# A minibinder for a DUF2017 family protein

The target is a DUF2017 family protein from an Acidimicrobiales bacterium.

Target sequence: MFGRRVRRHRSGNYTLRIDDQERLLLEHLIPQLRELLMATGPSGAVPEAARRLFPVAYVDEENLEAEYQSLMRDDLLRRRLEQLELLEETLTRDQVSEEELDAWIGAVNDLRLVLGTRLDVSEEDPPALDPTDPDSAPYAVYLYLGDLLGELVAARMD

Starting binder: MSEERIKIFREILSRFKNPNPLIGLLVEKAEKKLDKGDPSVQDAITLILQLAQFNEYDRKRKQ

Predicted starting complex, target first:
């Protein structure tokens, strides 16, 4: 099913076939991520929901990890906010540049990681959608974001 | 970009010897960005680590 929502164009731009409901969903999620990122402190105070946005680079190497985070944290936070703003600015477009697509990838992945953290989900035990369970809607959004991310990355790699 | 960051990023990328096809392609793109000194390589490194580590976070929490 690759290429359903996102395809590489001969011009080097990318065509987005994302309907109005999908765009409205993303529009509603963007301010929540922005607020979470703005709450992240420069000295390493990271809200629980954002912990996966700042991945560990050195497992079981406390001194190397502290040095890595000291070097990277502020730049990473700034880049996340920049990409989120670019996603917001391009949300209604049918075509985006390579740089704009990279911002979609980063921001959609951030949204997915935050929601996945809040829902306590994993790739090894993905949620099953049960239409009789009234609480299935947040899991459906999580799965949607994963599908969109996969299509964005696949198109970027063509 | 500092020489220190370049060494760190090359070391991180070198860890992915037999990645799945998606991560493998992301590593190739990240290496090209690193060769150019493109600061957006940091975004690529972060994405690669996030994708590789997602299941590890879950495994630790369920132990």
């Amino acid at each position: 099913m690759f290429g359903r929502r996102v395809r590489r164009h001969r011009s080097g731009n990318y065509t987005l076939r994302i309907d109005d409901q999908e765009r409205l969903l993303l529009e509603h999620l963007i301010p929540q991520l922005r607020e979470l990122l703005m709450a992240t402190g420069p000295s390493g105070a990271v809200p629980e929901a954002a912990r996966r946005l700042f991945p560990v680079a050195y497992v079981d190497e406390e001194n190397l990890e502290a040095e890595y985070q000291s070097l990277m944290r502020d730049d990473l936070l700034r880049r996340r906010l920049e990409q989120l703003e670019l996603l917001e600015e391009t949300l209604t477009r049918d075509q985006v540049s390579e740089e704009e697509l990279d911002a979609w990838i980063g921001a959609v992945n951030d949204l997915r990681l935050v929601l996945g953290t809040r829902l306590d989900v994993s790739e090894e035990d993905p949620p099953a959608l049960d239409p009789t369970d009234p609480d299935s809607a947040p899991y459906a959004v999580y799965l949607y974001l994963g599908d969109l991310l996969g299509e964005l990355v696949a198109a970027r790699m063509d | 970009m500092s020489e220190e960051r370049i060494k760190i990023f090359r070391e991180i990328l070198s860890r992915f010897k037999n990645p799945n096809p998606l991560i493998g392609l992301l590593v190739e793109k990240a290496e090209k960005k690193l060769d150019k000194g493109d600061p957006s390589v940091q975004d690529a490194i972060t994405l690669i680590l996030q994708l590789a580590q997602f299941n590890e976070y879950d495994r630790k929490r369920k132990q």

All structures and binding outcomes here come from computation, and none has been measured.

## The binder's first and third helices

Problem: What happens when binder Arg5, in helix 1, is swapped to Pro?

Solution: Computed binding goes down, and the starting design remains the parent sequence. Arg5 forms a salt bridge with target Asp75 and a hydrogen bond to the backbone of target Leu71. Proline can supply neither and tends to disrupt helices. Either could matter, though the candidate's placement is uncertain.

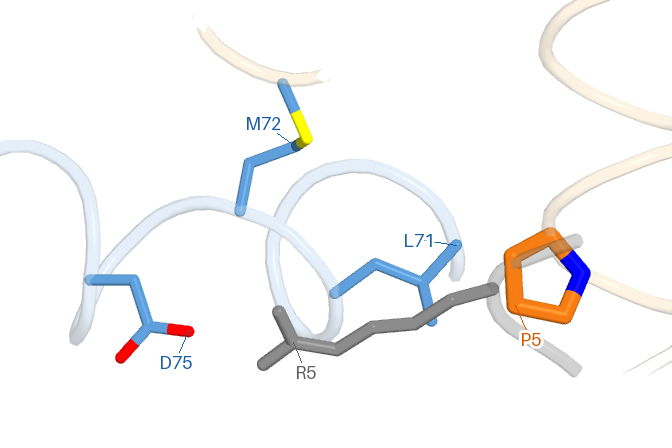
Binder Arg5 to Pro near target Leu71, Met72 and Asp75, with the old side chain gray, the new one orange and target residues blue. Only one of the repeated predictions is pictured each time, with dashes for its possible hydrogen bonds; some don't hold up in repeat predictions, and the text doesn't count them.

Problem: How does the binder fare with Leu49 to Glu, in helix 3?

Solution: Predicted binding is reduced, so the swap is dropped. Leu49 rests against Pro55 and Ala57 in a target loop. The candidate cannot be docked reliably, but a carboxylate is probably a poor match for these nonpolar side chains.

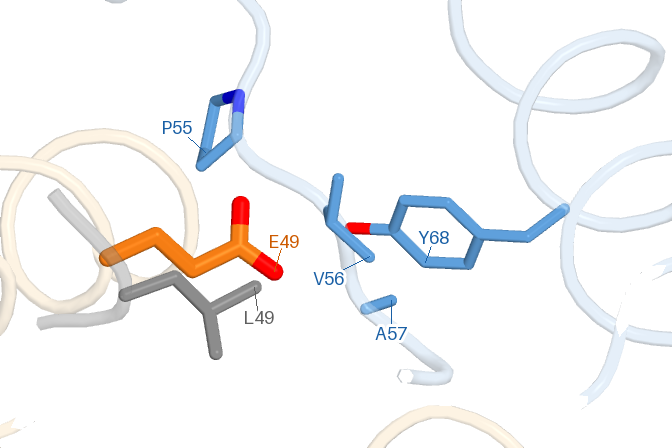
Binder Leu49 to Glu, laid onto the parent's pose, with target Pro55, Val56, Ala57 and Tyr68.

Problem: What about binder Thr46 to Asp, one turn earlier in that helix?

Solution: This candidate is expected to be a weaker binder and is set aside. Thr46 touches target Pro55 and Leu76. No dependable pose emerges with Asp, perhaps because a charge pressed against those residues would lose water without gaining a partner.

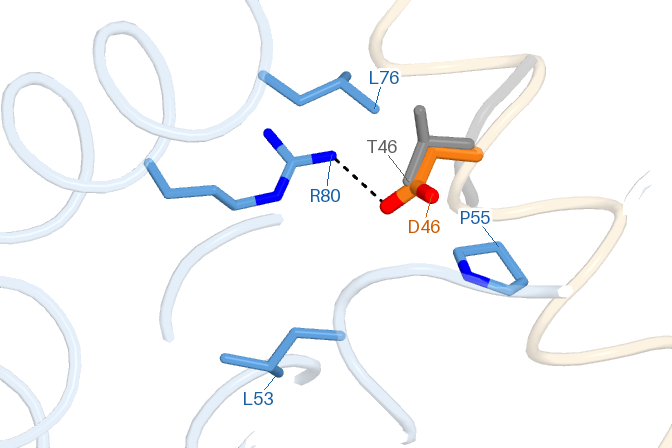
Binder Thr46 to Asp beside target Leu53, Pro55, Leu76 and Arg80.

## The target's C-terminal helix and Tyr58 loop

Problem: What does Leu22 to Gln do in the binder's helix 2?

Solution: Computed binding goes up sharply, and this candidate becomes the parent sequence. Leu22 lies against target Val153, which Gln only grazes. Meanwhile binder Ile12 gains contact with target Ala57 and Tyr58, and binder Arg15 trades its hydrogen bond to the Ala57 backbone for packing against Tyr58. The benefit may therefore come from a better seating of helix 1, away from the swap itself.

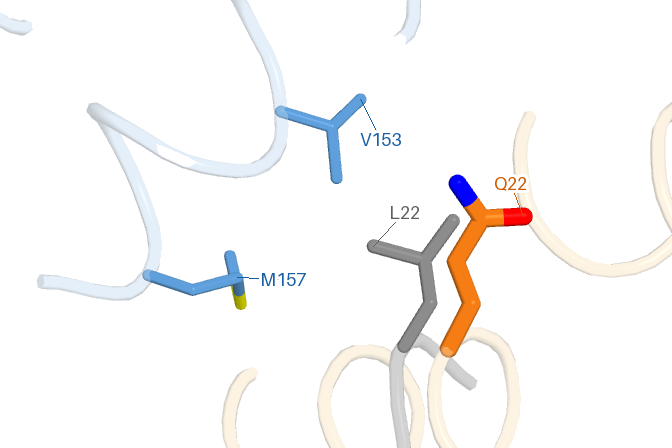
Binder Leu22 to Gln with target Val153 and Met157.

Problem: What follows from swapping binder Glu11, in helix 1, to Gln?

Solution: Predicted binding is reduced, and Glu11 stays. Both side chains lie against target Tyr58 and hydrogen-bond to it. Elsewhere, binder Gln53 and Asp58 pick up contacts, but binder Arg15 loses a salt bridge with target Glu61. Since Gln has nearly the shape of Glu, the missing charge is the likely cause.

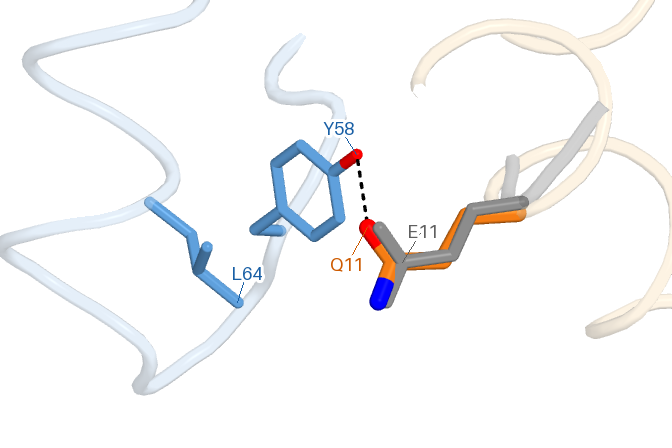
Binder Glu11 to Gln with target Tyr58 and Leu64.

Problem: How does binder Arg15 to Glu, a turn further along, affect the design?

Solution: A much weaker binder is expected, and the parent sequence stands. Arg15 leans on target Tyr58 and pairs with target Glu61. Reversing its charge would turn that attraction into repulsion, a plausible explanation, although the new complex is too uncertain to confirm it.

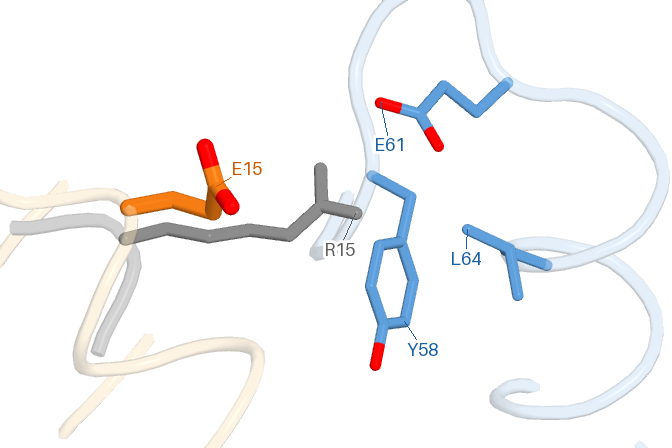
Binder Arg15 to Glu, laid onto the parent's pose, with target Tyr58, Glu61 and Leu64.

Problem: What is the effect of Lys29 to Trp in the binder's helix 2?

Solution: Predicted binding is improved, and Trp29 joins Gln22 in the parent sequence. Lys29 touches target Met157 but puts a positive charge near target Arg156. Trp keeps the Met157 contact and also lies against Arg156 and target Asp102. Its broad, uncharged ring probably helps by covering more surface and easing the repulsion.

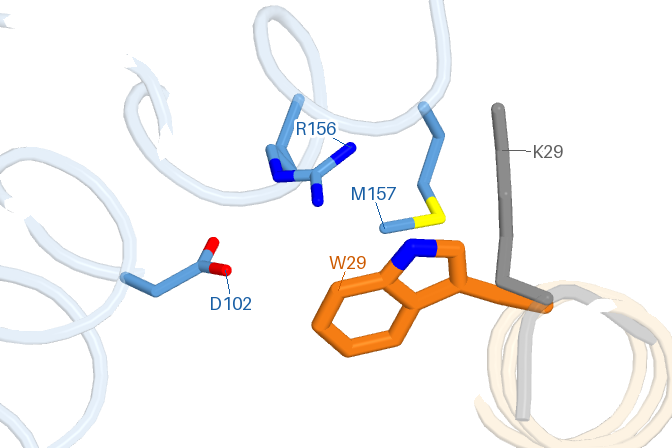
Binder Lys29 to Trp with target Asp102, Arg156 and Met157.

## Polar pairs and the target's Pro55 loop

Problem: What happens with binder Asp43 to Glu, in helix 3?

Solution: Computed binding goes down steeply, so Asp43 is retained. It forms a salt bridge with target Arg79. Glu carries the same charge on a side chain one carbon longer, yet leaves the binder without a trustworthy pose. The site may demand a particular reach as well as a negative charge.

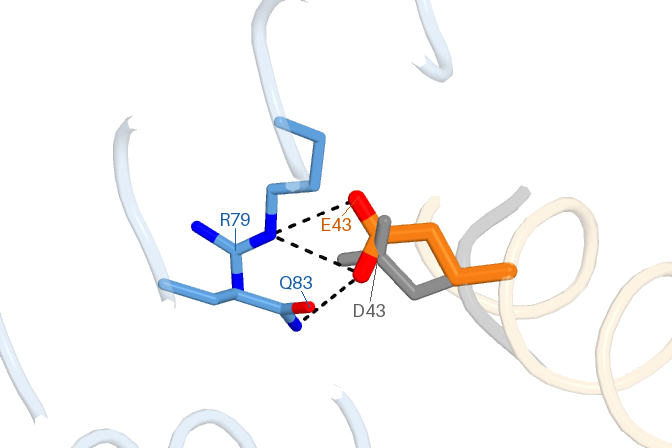
Binder Asp43 to Glu with target Arg79 and Gln83.

Problem: How does binder Gln50 to Asp, in the same helix, turn out?

Solution: Predicted binding is greatly reduced, and the swap is discarded. Like Gln, Asp touches target Pro55 and Leu113 and hydrogen-bonds to target Asn109, but it loses the bond to the backbone of target Leu53. Binder Ile12 and Arg15 also give up their packing on the Tyr58 loop, with Arg15 returning to the target Ala57 backbone. This site seems to need Gln's length and neutral amide, which can donate hydrogen bonds as a carboxylate cannot.

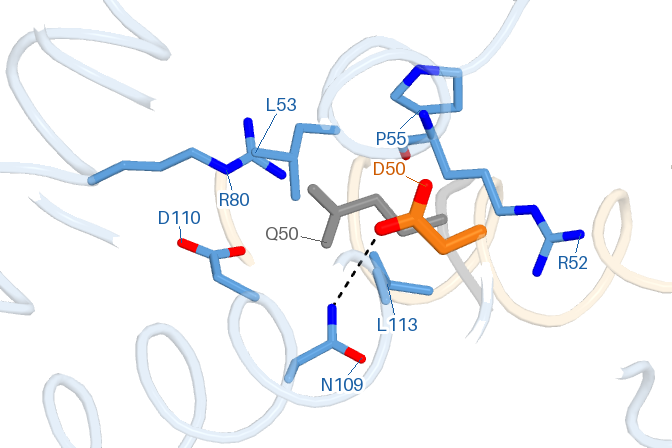
Binder Gln50 to Asp among target Arg52, Leu53, Pro55, Arg80, Asn109, Asp110 and Leu113.

Problem: Back in helix 1, what does binder Arg5 to Gln do?

Solution: The candidate is expected to be a far weaker binder, so Arg5 remains. The salt bridge with target Asp75 disappears, and Gln only brushes target Leu71, Met72 and Asp75. Gln is comfortable in helices, so this result and the Pro swap together point to the value of Arg's long, positive side chain.

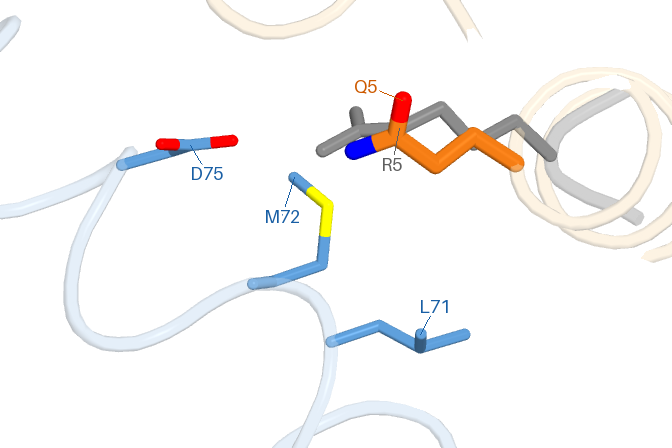
Binder Arg5 to Gln with target Leu71, Met72 and Asp75.

Problem: What if binder Leu49, in helix 3, becomes Lys?

Solution: Computed binding goes down a long way, and Leu49 is kept. Leu covers target Pro55 and Ala57, whereas the Lys candidate has no reliable placement. With both Glu and Lys faring worse, the patch appears to prefer a nonpolar partner over a charge of either sign.

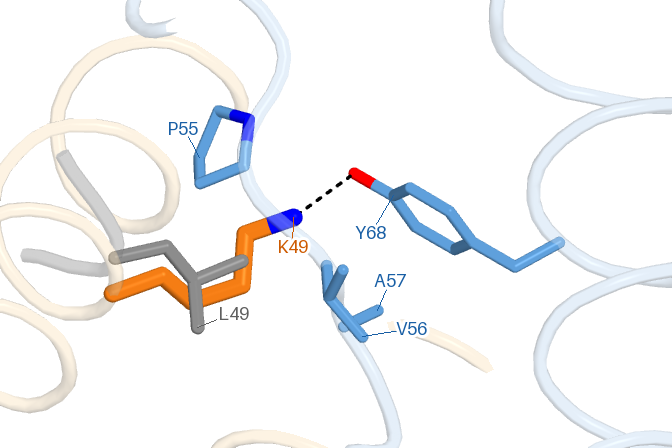
Binder Leu49 to Lys with target Pro55, Val56, Ala57 and Tyr68.

## Around target Tyr58, Tyr68 and Arg156

Problem: How does the design respond to binder Ile12 to Gln, in helix 1?

Solution: Predicted binding is reduced, leaving the parent sequence as it is. Ile12 nestles against target Ala57, Tyr58 and Tyr68. Gln keeps both tyrosines but loses Ala57, and new contacts from binder Asp43 to target Arg79 and Gln83 do not compensate. A branched hydrocarbon probably fills this space better than an amide.

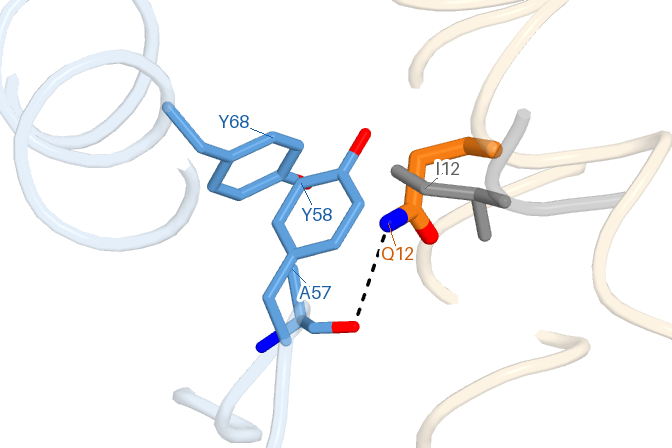
Binder Ile12 to Gln with target Ala57, Tyr58 and Tyr68.

Problem: What comes of Lys33 to Gln in the binder's helix 2?

Solution: Computed binding goes down markedly, and the swap is not kept. Lys33 sits near the like charge of target Arg156, while Gln makes no lasting contact with the target. Removing a repulsion would ordinarily help, so the contacts do not explain this result.

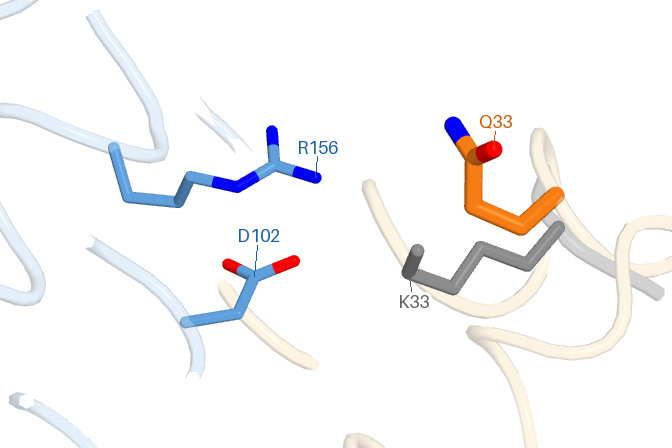
Binder Lys33 to Gln with target Asp102 and Arg156.

Problem: What does binder Ile8 to Gln do in helix 1?

Solution: A considerably weaker binder is expected, so Ile8 stays. Ile only skims target Tyr58, Glu67, Tyr68 and Leu71, whereas Gln hydrogen-bonds to Tyr58 and presses against Tyr68. Binder Arg15 also regains the target Ala57 backbone. However, binder Arg5 loses its bridge to target Asp75, Glu11 its bond to Tyr58, and Ile12 its contact with Ala57. The new interactions apparently cost more along the helix than they bring.

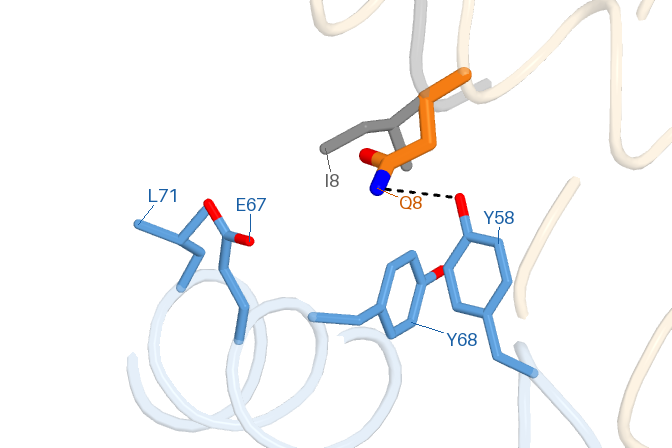
Binder Ile8 to Gln with target Tyr58, Glu67, Tyr68 and Leu71.

Problem: How does binder Glu11 to Val compare with the parent sequence?

Solution: Predicted binding is reduced, and Glu11 is again retained. Val lies against target Tyr58 but cannot make Glu's side-chain hydrogen bond, and Tyr58 bonds to the backbone of binder Ile8 instead. Gln preserved the bond and also fared worse, so the carboxylate itself seems to matter.

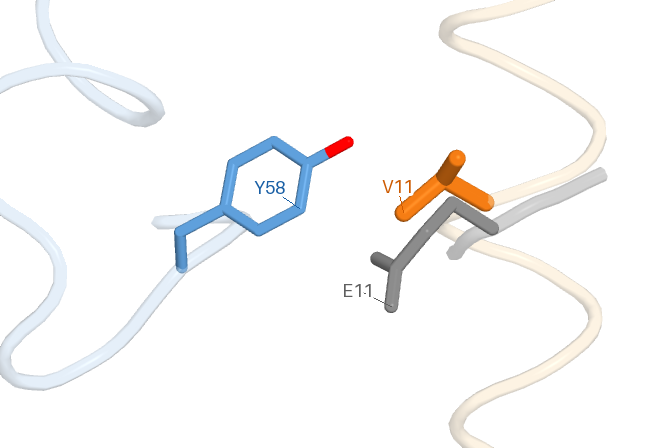
Binder Glu11 to Val beside target Tyr58.

Problem: What happens when binder Lys33, in helix 2, is swapped to Tyr?

Solution: Computed binding goes down, and Lys33 stays. Tyr removes the like charge near target Arg156 but scarcely reaches that residue. Binder Leu25 gains target Val153 and Met157, and binder Arg15 bonds to the target Ala57 backbone, while binder Ile12 loses target Ala57, Tyr58 and Tyr68. That loss may contribute, but why Lys does better than both Gln and Tyr remains unclear.

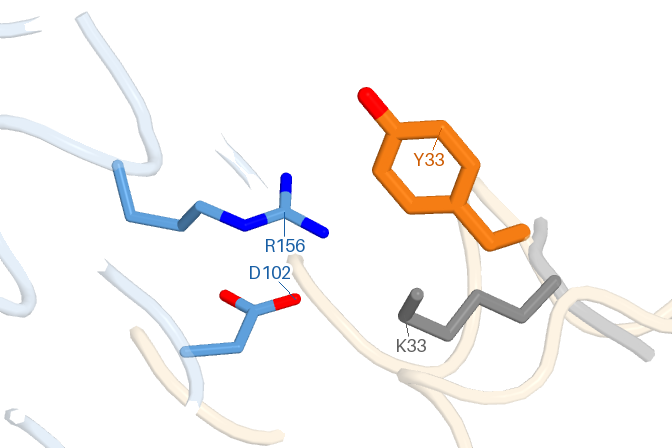
Binder Lys33 to Tyr with target Asp102 and Arg156.

## The binder's fourth helix

Problem: What does binder Lys62 to Phe do near the end of the chain?

Solution: Predicted binding is improved, and this candidate becomes the parent sequence. Lys62 has no persistent target contact, whereas Phe settles onto target Leu149 and Gly150. Glycine's lack of a side chain probably leaves room for the ring to lie against the helix. Elsewhere, binder Ile8 and Gln42 engage target Met72 and binder Leu25 reaches target Met157, while binder Gln53 and Tyr57 lose target Pro55 and Arg52, respectively.

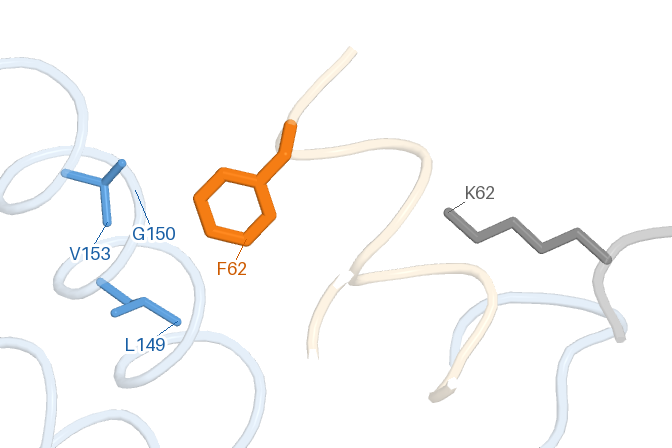
Binder Lys62 to Phe, with the old binder laid onto the new pose, beside target Leu149, Gly150 and Val153.

## The whole interface

The best design overall carries Leu22 to Gln, Lys29 to Trp and Lys62 to Phe. It is expected to be a much stronger binder than the starting design, and its interface is modelled with confidence.

Final binder: MSEERIKIFREILSRFKNPNPQIGLLVEWAEKKLDKGDPSVQDAITLILQLAQFNEYDRKRFQ

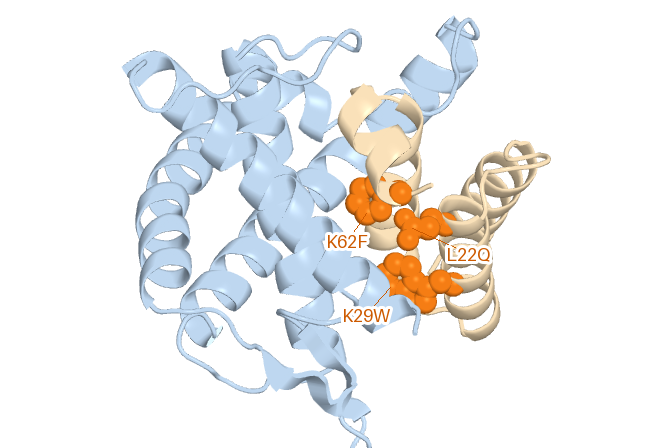
The final complex, with the target pale blue, the binder pale orange and side chains that differ from the start as orange spheres.

On binder helix 1, the predictions favor Arg5 and Arg15 opposite target Asp75 and Glu61, Glu11 bonded to target Tyr58, and nonpolar Ile8 and Ile12 against target Tyr68. On helix 3, they favor the short acid Asp43 at target Arg79, neutral Gln50 reaching target Asn109 and the Leu53 backbone, and uncharged Thr46 and Leu49 over target Pro55.

Along the target's C-terminal helix, they favor aromatic rings, with binder Trp29 on target Arg156 and Met157 and binder Phe62 on target Leu149 and Gly150. They also prefer Gln to Leu at binder position 22 and Lys at 33, although direct contacts explain neither.

The predictions argue against placing charges on the nonpolar patch around target Pro55, removing or resizing salt-bridge partners, and gaining a local hydrogen bond at the expense of helix 1's other contacts.